Nanobody variants against a Sphingomonas nucleotidyltransferase family protein

The target is a nucleotidyltransferase family protein from Sphingomonas, possibly one domain of it: MRVAVVLAAGRSRRFGRQNKLLARIGALSLIERTLAIARAAPVARVIVVTGHGRAAVTRAARGPRTTIVRARDHAEGMGASLRAALRALRPCERQMLLFLGDMPAVPPGMAGRLARALRAGDAGVRPAYRGRPGHPVLLRLPPPMVPKGDAGPGRGLAMRTVAGPRGCVQDIDTRQMLIRLAPKQSIVR

The starting nanobody, numbered sequentially along its chain, is: QVQLVESGGGMVQPGGSLRLSCAASGFLVDYFIMSWVRRAPGKGPEWVSYILPYSGTTDYADSVKGRFTISRDNAKNTLYLQMNSLKPEDTALYYCARILILITFELEVIWGQGTQVTVSS

All structures and outcomes here are computed predictions, and real binding may differ.

The first step changes binder Ser55 to Asn in CDR2 and Ile101 to Thr in CDR3. Ser55 only grazes target Arg87, while Ile101 rests against target Leu82, Leu86, Met96 and Leu139. Predicted affinity is far lower, and the starting design remains the baseline. The variant cannot be placed reliably on the target, plausibly because small, polar threonine suits that hydrophobic patch poorly, although Asn55 may contribute.

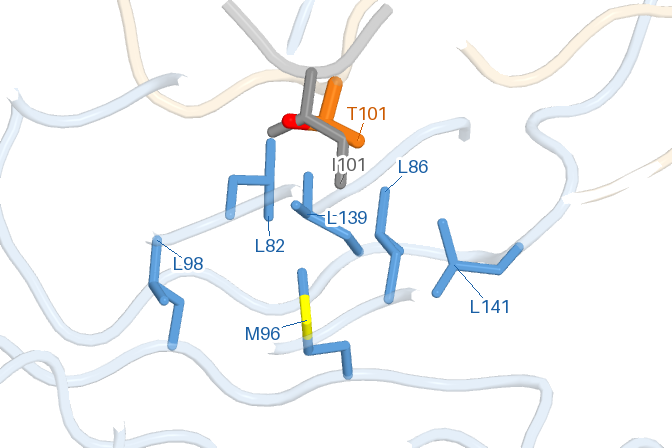
Binder Ile101 to Thr, with the old side chain gray, the new one orange, and target residues including Leu82, Leu86, Met96 and Leu139 blue. Here and below, any dashes link polar atoms that lie close in one sampled model; some don't hold up in repeat predictions, and the text doesn't count them.

Next, binder Ile101 to Met, at the same patch, is paired with Thr57 to Val in CDR2, where threonine touches target Pro91. The variant is predicted to bind worse. Again no dependable arrangement emerges. Methionine is hydrophobic, so the branched shape of isoleucine may matter too, but the effect of Val57 cannot be separated.

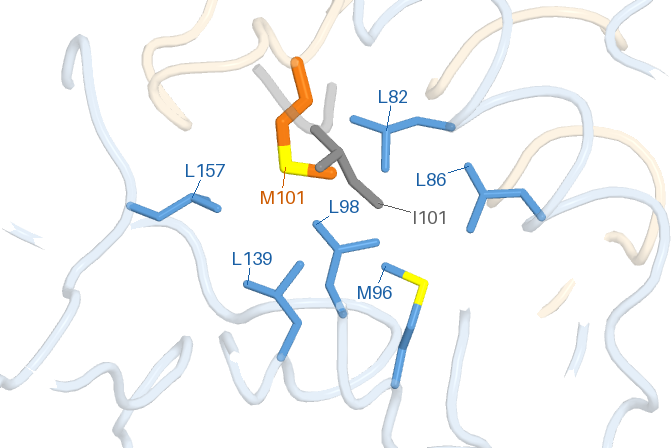
Binder Ile101 to Met among target Leu82, Leu86, Met96 and Leu139.

Binder Ile103 to Pro alters a CDR3 residue lying against target Met78. The modelled interaction gets stronger, and this variant becomes the baseline. Proline keeps the Met78 contact, and the backbone of binder Tyr60 gains a hydrogen bond to target Arg94. Because its ring restricts the backbone, proline may hold the loop in a shape that fits the target.

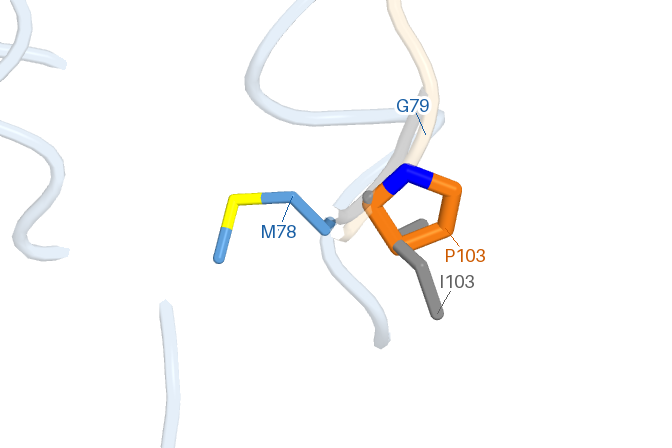
Binder Ile103 to Pro beside target Met78 and Gly79.

The fourth step combines binder Thr57 to Tyr and Pro103 to Phe, at residues touching target Pro91 and Met78 respectively. The predicted effect is negative. Both aromatic rings keep those partners, and contacts with target Met145 and Pro147 appear elsewhere, so the contacts do not explain the decline. Losing the rigidity of proline is one possibility.

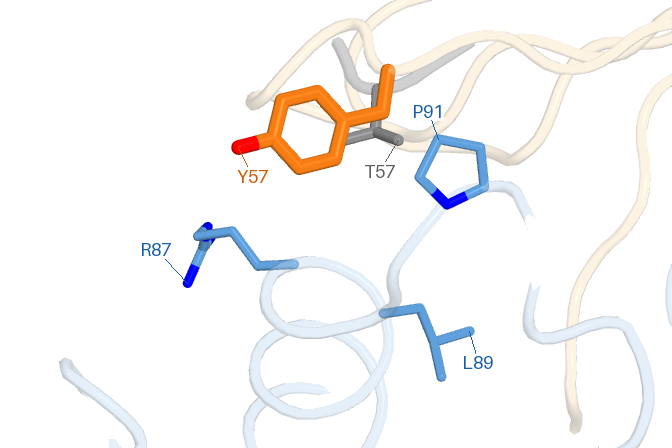
Binder Thr57 to Tyr near target Arg87, Leu89 and Pro91.

Binder Tyr31 to Asp in CDR1 comes with Phe105 to Leu in CDR3. Tyr31 merely brushes target Arg83, whereas Phe105 sits in a pocket of target Leu7, Met78, Leu82, Leu98, Leu100, His135 and Val137. The modelled interaction gets much weaker. Asp31 stays peripheral, Leu105 retains only Val137, and the nanobody shifts, losing framework contacts with target Pro142 and Met145. The likeliest explanation is that leucine is too small to fill the pocket.

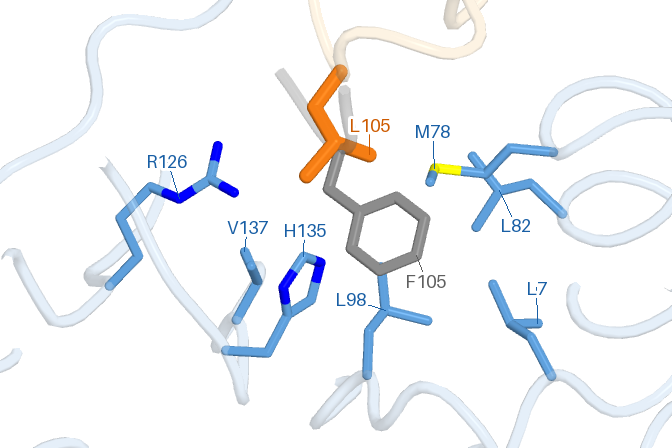
Binder Phe105 to Leu amid target Leu7, Met78, Leu82, Leu98, His135 and Val137.

Binder Tyr31 to Val and Thr57 to His replace the residues beside target Arg83 and Pro91. Predicted affinity is about the same, and the baseline stays. Val31 makes no lasting contact, and His57 still meets Pro91. This suggests that the ring at position 31 is dispensable and that position 57 has room for histidine.

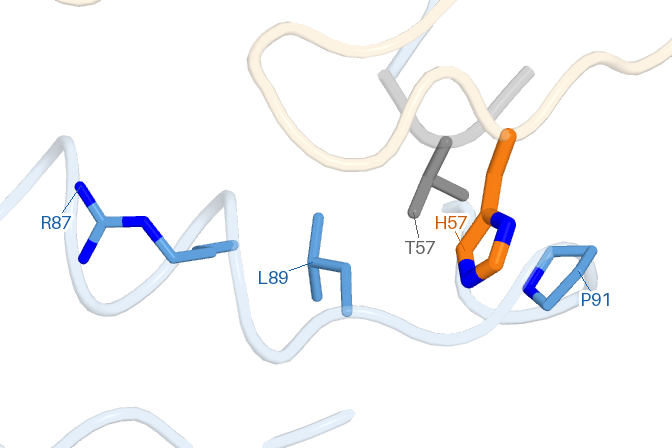
Binder Thr57 to His near target Arg87, Leu89 and Pro91.

The seventh step makes binder Tyr54 to Glu in CDR2 and Phe105 to Tyr. Tyr54 lies against target Arg83 and Arg87, and Phe105 occupies the hydrophobic pocket. The variant is predicted to bind far better, and both substitutions enter the baseline. Glu54 forms salt bridges with target Arg72, Arg83 and Arg87. Tyr105 keeps part of the pocket but loses target Leu7, Met78 and Leu100. Placing a negative charge among the arginines is the more plausible source of the gain, though this step does not isolate it.

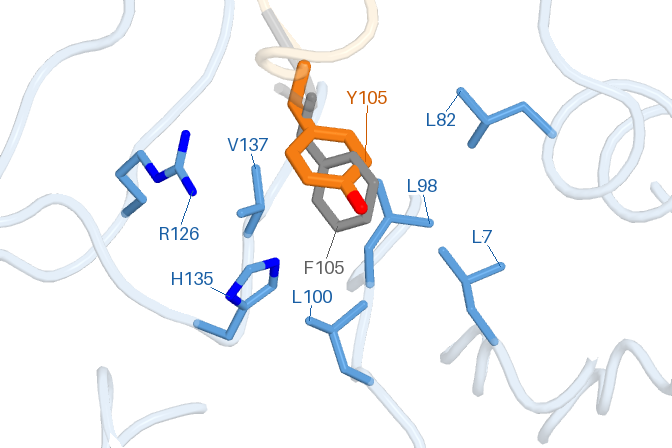
Binder Phe105 to Tyr with target Leu7, Leu82, Leu98, Leu100, His135 and Val137.

Binder Thr57 to Phe, beside target Pro91, is tried with Leu107 to Thr in CDR3. Leu107 touches target Leu141 and Pro143 and shares a backbone hydrogen bond with target Leu157. The pair is predicted to be very harmful. Phe57 spreads over target Leu89, Arg90 and Pro91, Thr107 keeps only Pro143, and binder Glu54 loses its salt bridge to Arg83. A new bridge from binder Arg39 to target Asp150 apparently does not compensate. The bulky ring may displace CDR2, but either substitution could be responsible.

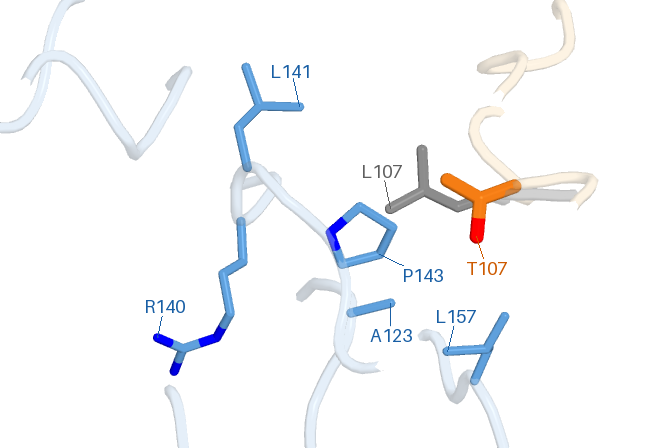
Binder Leu107 to Thr near target Leu141, Pro143 and Leu157.

Within CDR1, binder Tyr31 to Trp accompanies Ser35 to Thr. In the current baseline, Tyr31 touches target Glu76 and Ser35 just reaches target Met145. The substitutions are predicted to be harmless but bring no clear gain, and neither is kept. Trp31 leans on target Arg83 and Thr35 sits more closely against Met145, so extra packing here seems to add little.

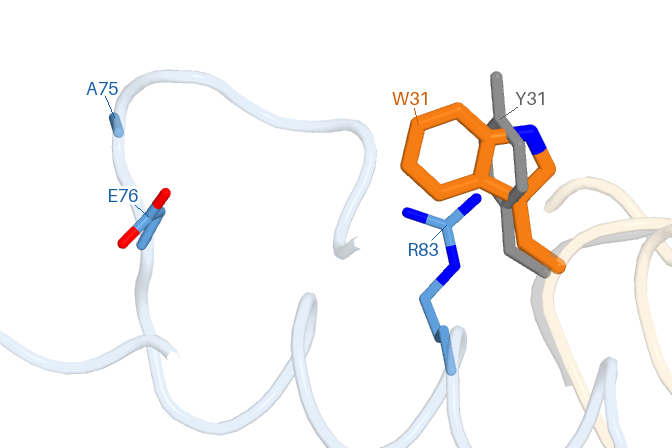
Binder Tyr31 to Trp beside target Ala75, Glu76 and Arg83.

Binder Thr104 to Ser trims a CDR3 residue whose backbone hydrogen bonds to target Arg126. The modelled interaction is essentially unchanged, and threonine stays. Serine preserves the bond, as expected for a contact that does not use the side chain.

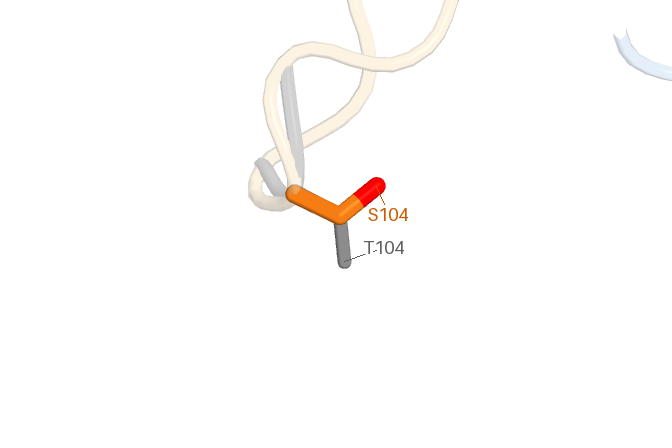
Binder Thr104 to Ser, with no target residue near enough to be shown.

The eleventh step shortens two binder residues, Thr57 to Ser and Glu108 to Asp. Thr57 touches target Pro91, while Glu108 in CDR3 skims target Gly154, Arg155 and Gly156. Predicted affinity is lower. Asp108 remains marginal, Ser57 has no steady partner, and nearby binder Tyr50, Leu52 and Asp59 lose contacts with target Leu141, Leu89 and Cys92 respectively. The methyl group of threonine may help seat CDR2, although Asp108 could share the blame.

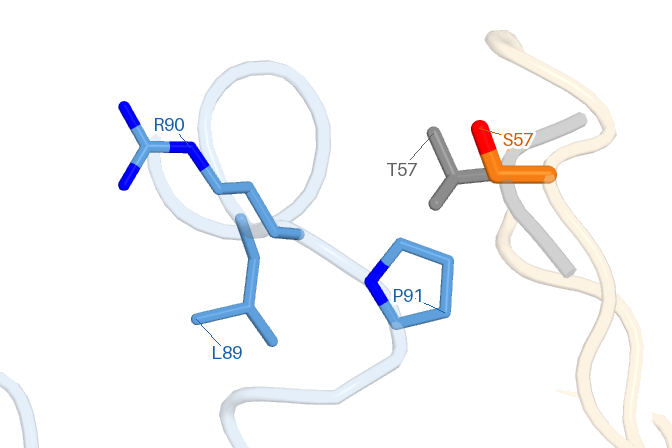
Binder Thr57 to Ser beside target Leu89, Arg90 and Pro91.

Binder Tyr105 to Phe is combined with Leu107 to Thr. Tyr105 contacts target Leu82, Leu98, His135 and Val137, and Leu107 meets target Leu141, Pro143 and the Leu157 backbone. The predicted effect is positive, and both substitutions are carried forward. Phe105 regains target Leu7, Met78 and Leu100, and binder Pro103 returns to Met78. Thr107 keeps Pro143 and the backbone bond. The pocket probably prefers a ring without a hydroxyl. Threonine is evidently acceptable at 107 here, which casts suspicion on Phe57, or the particular combination, in the eighth step.

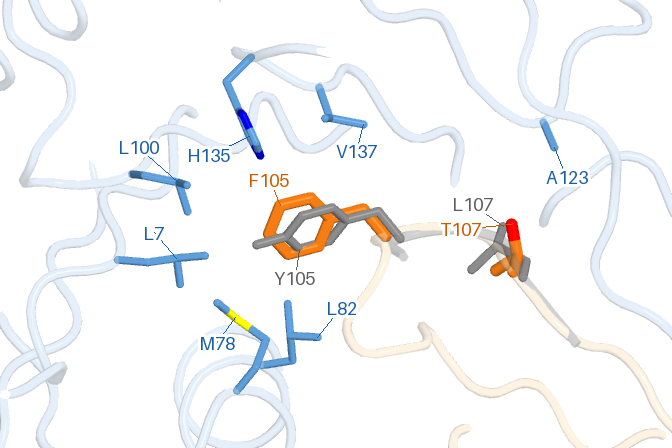
Binder Tyr105 to Phe and Leu107 to Thr with target Leu7, Met78, Leu82, Leu100, His135 and Val137.

Binder Ile110 to Val shortens a CDR3 side chain resting on target Gly152 and Pro153. Predicted affinity hardly moves, and the baseline is retained. Valine has no persistent contact, which suggests that this patch contributes little.

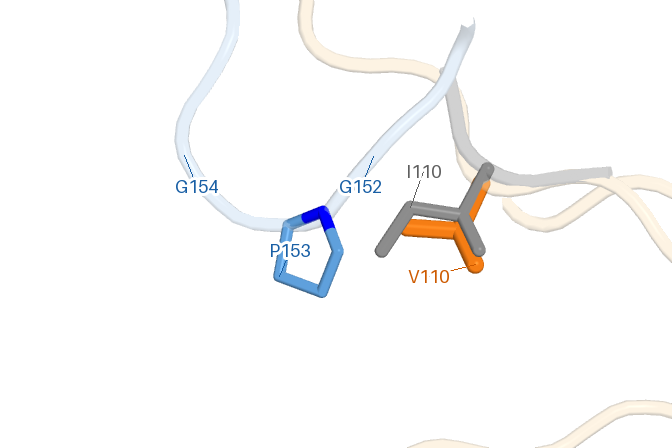
Binder Ile110 to Val near target Gly152, Pro153 and Gly154.

Binder Glu54 to Tyr and Phe105 to Leu replace the residues facing the target's arginine cluster and hydrophobic pocket. This variant is predicted to bind much worse. It has no reliable placement, so its contacts are unknown. Removing the charge while underfilling the pocket would agree with earlier steps, but the share of each is unclear.

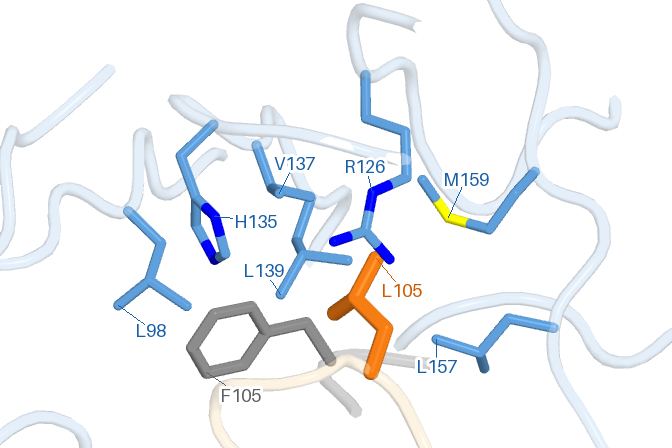
Binder Phe105 to Leu with target Leu98, Arg126, His135 and Val137.

Binder Ile33 to Trp in CDR1 and Leu52 to Phe in CDR2 enlarge residues that touch target Leu86 and Leu89 respectively. The predicted effect is strongly negative. Trp33 keeps Leu86 and adds target Leu141, Pro142 and Pro143, while Phe52 trades Leu89 for target Arg94, Leu141 and Pro142. Binder framework residues Val37, Pro45 and Trp47 lose contacts with target Met145, Val146 and Arg94. The larger rings may wedge the framework away from the target.

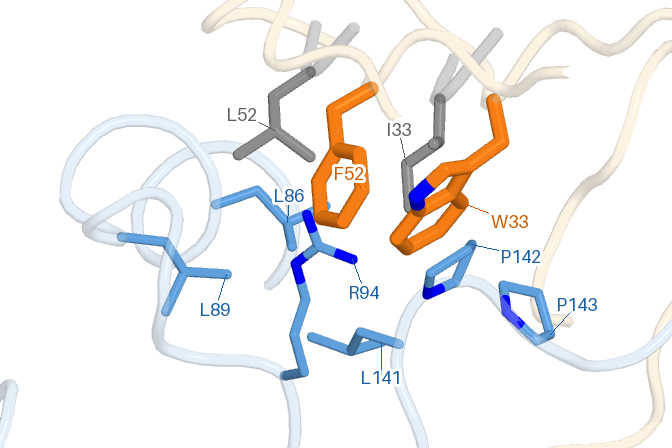
Binder Ile33 to Trp and Leu52 to Phe with target Leu86, Leu89, Arg94, Leu141, Pro142 and Pro143.

The best design comes from the twelfth step and carries Tyr54 to Glu, Ile103 to Pro and Leu107 to Thr. Its interface is confidently modelled, and it is predicted to bind far better than the start. Its sequence is: QVQLVESGGGMVQPGGSLRLSCAASGFLVDYFIMSWVRRAPGKGPEWVSYILPESGTTDYADSVKGRFTISRDNAKNTLYLQMNSLKPEDTALYYCARILILPTFETEVIWGQGTQVTVSS

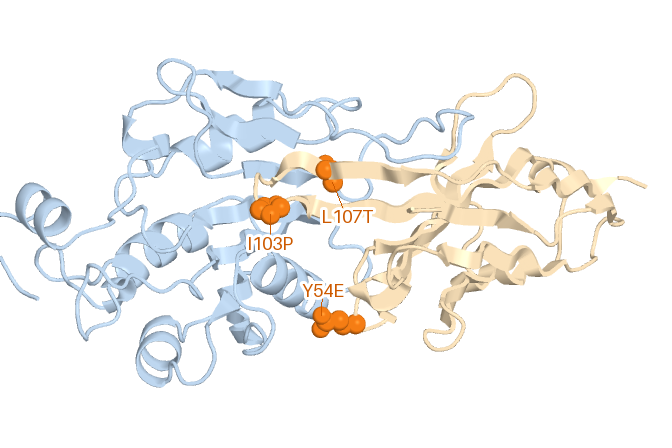
The whole final complex, with the target pale blue, the binder pale orange and side chains that differ from the start as orange spheres.

The predictions favor a binder that pairs hydrophobic CDR3 anchors with an acidic residue in CDR2. That means Phe105 in the pocket around target Leu82, Leu98 and Val137, Ile101 against target Leu82 and Leu139, and Glu54 facing target Arg72, Arg83 and Arg87. These preferences are inferred from paired substitutions, and only Pro103, beside target Met78, shows a benefit on its own. The favored design also keeps backbone hydrogen bonds from binder positions 104 and 107, and framework packing along target Pro142 to Pro147.

Binder positions 31, 35, 104 and 110 appear to allow some variation, and threonine is the safest choice at 57. The predictions argue against leucine at 105, threonine or methionine at 101, and large aromatics at 33 and 52 together, where added local contacts come with losses elsewhere in the interface.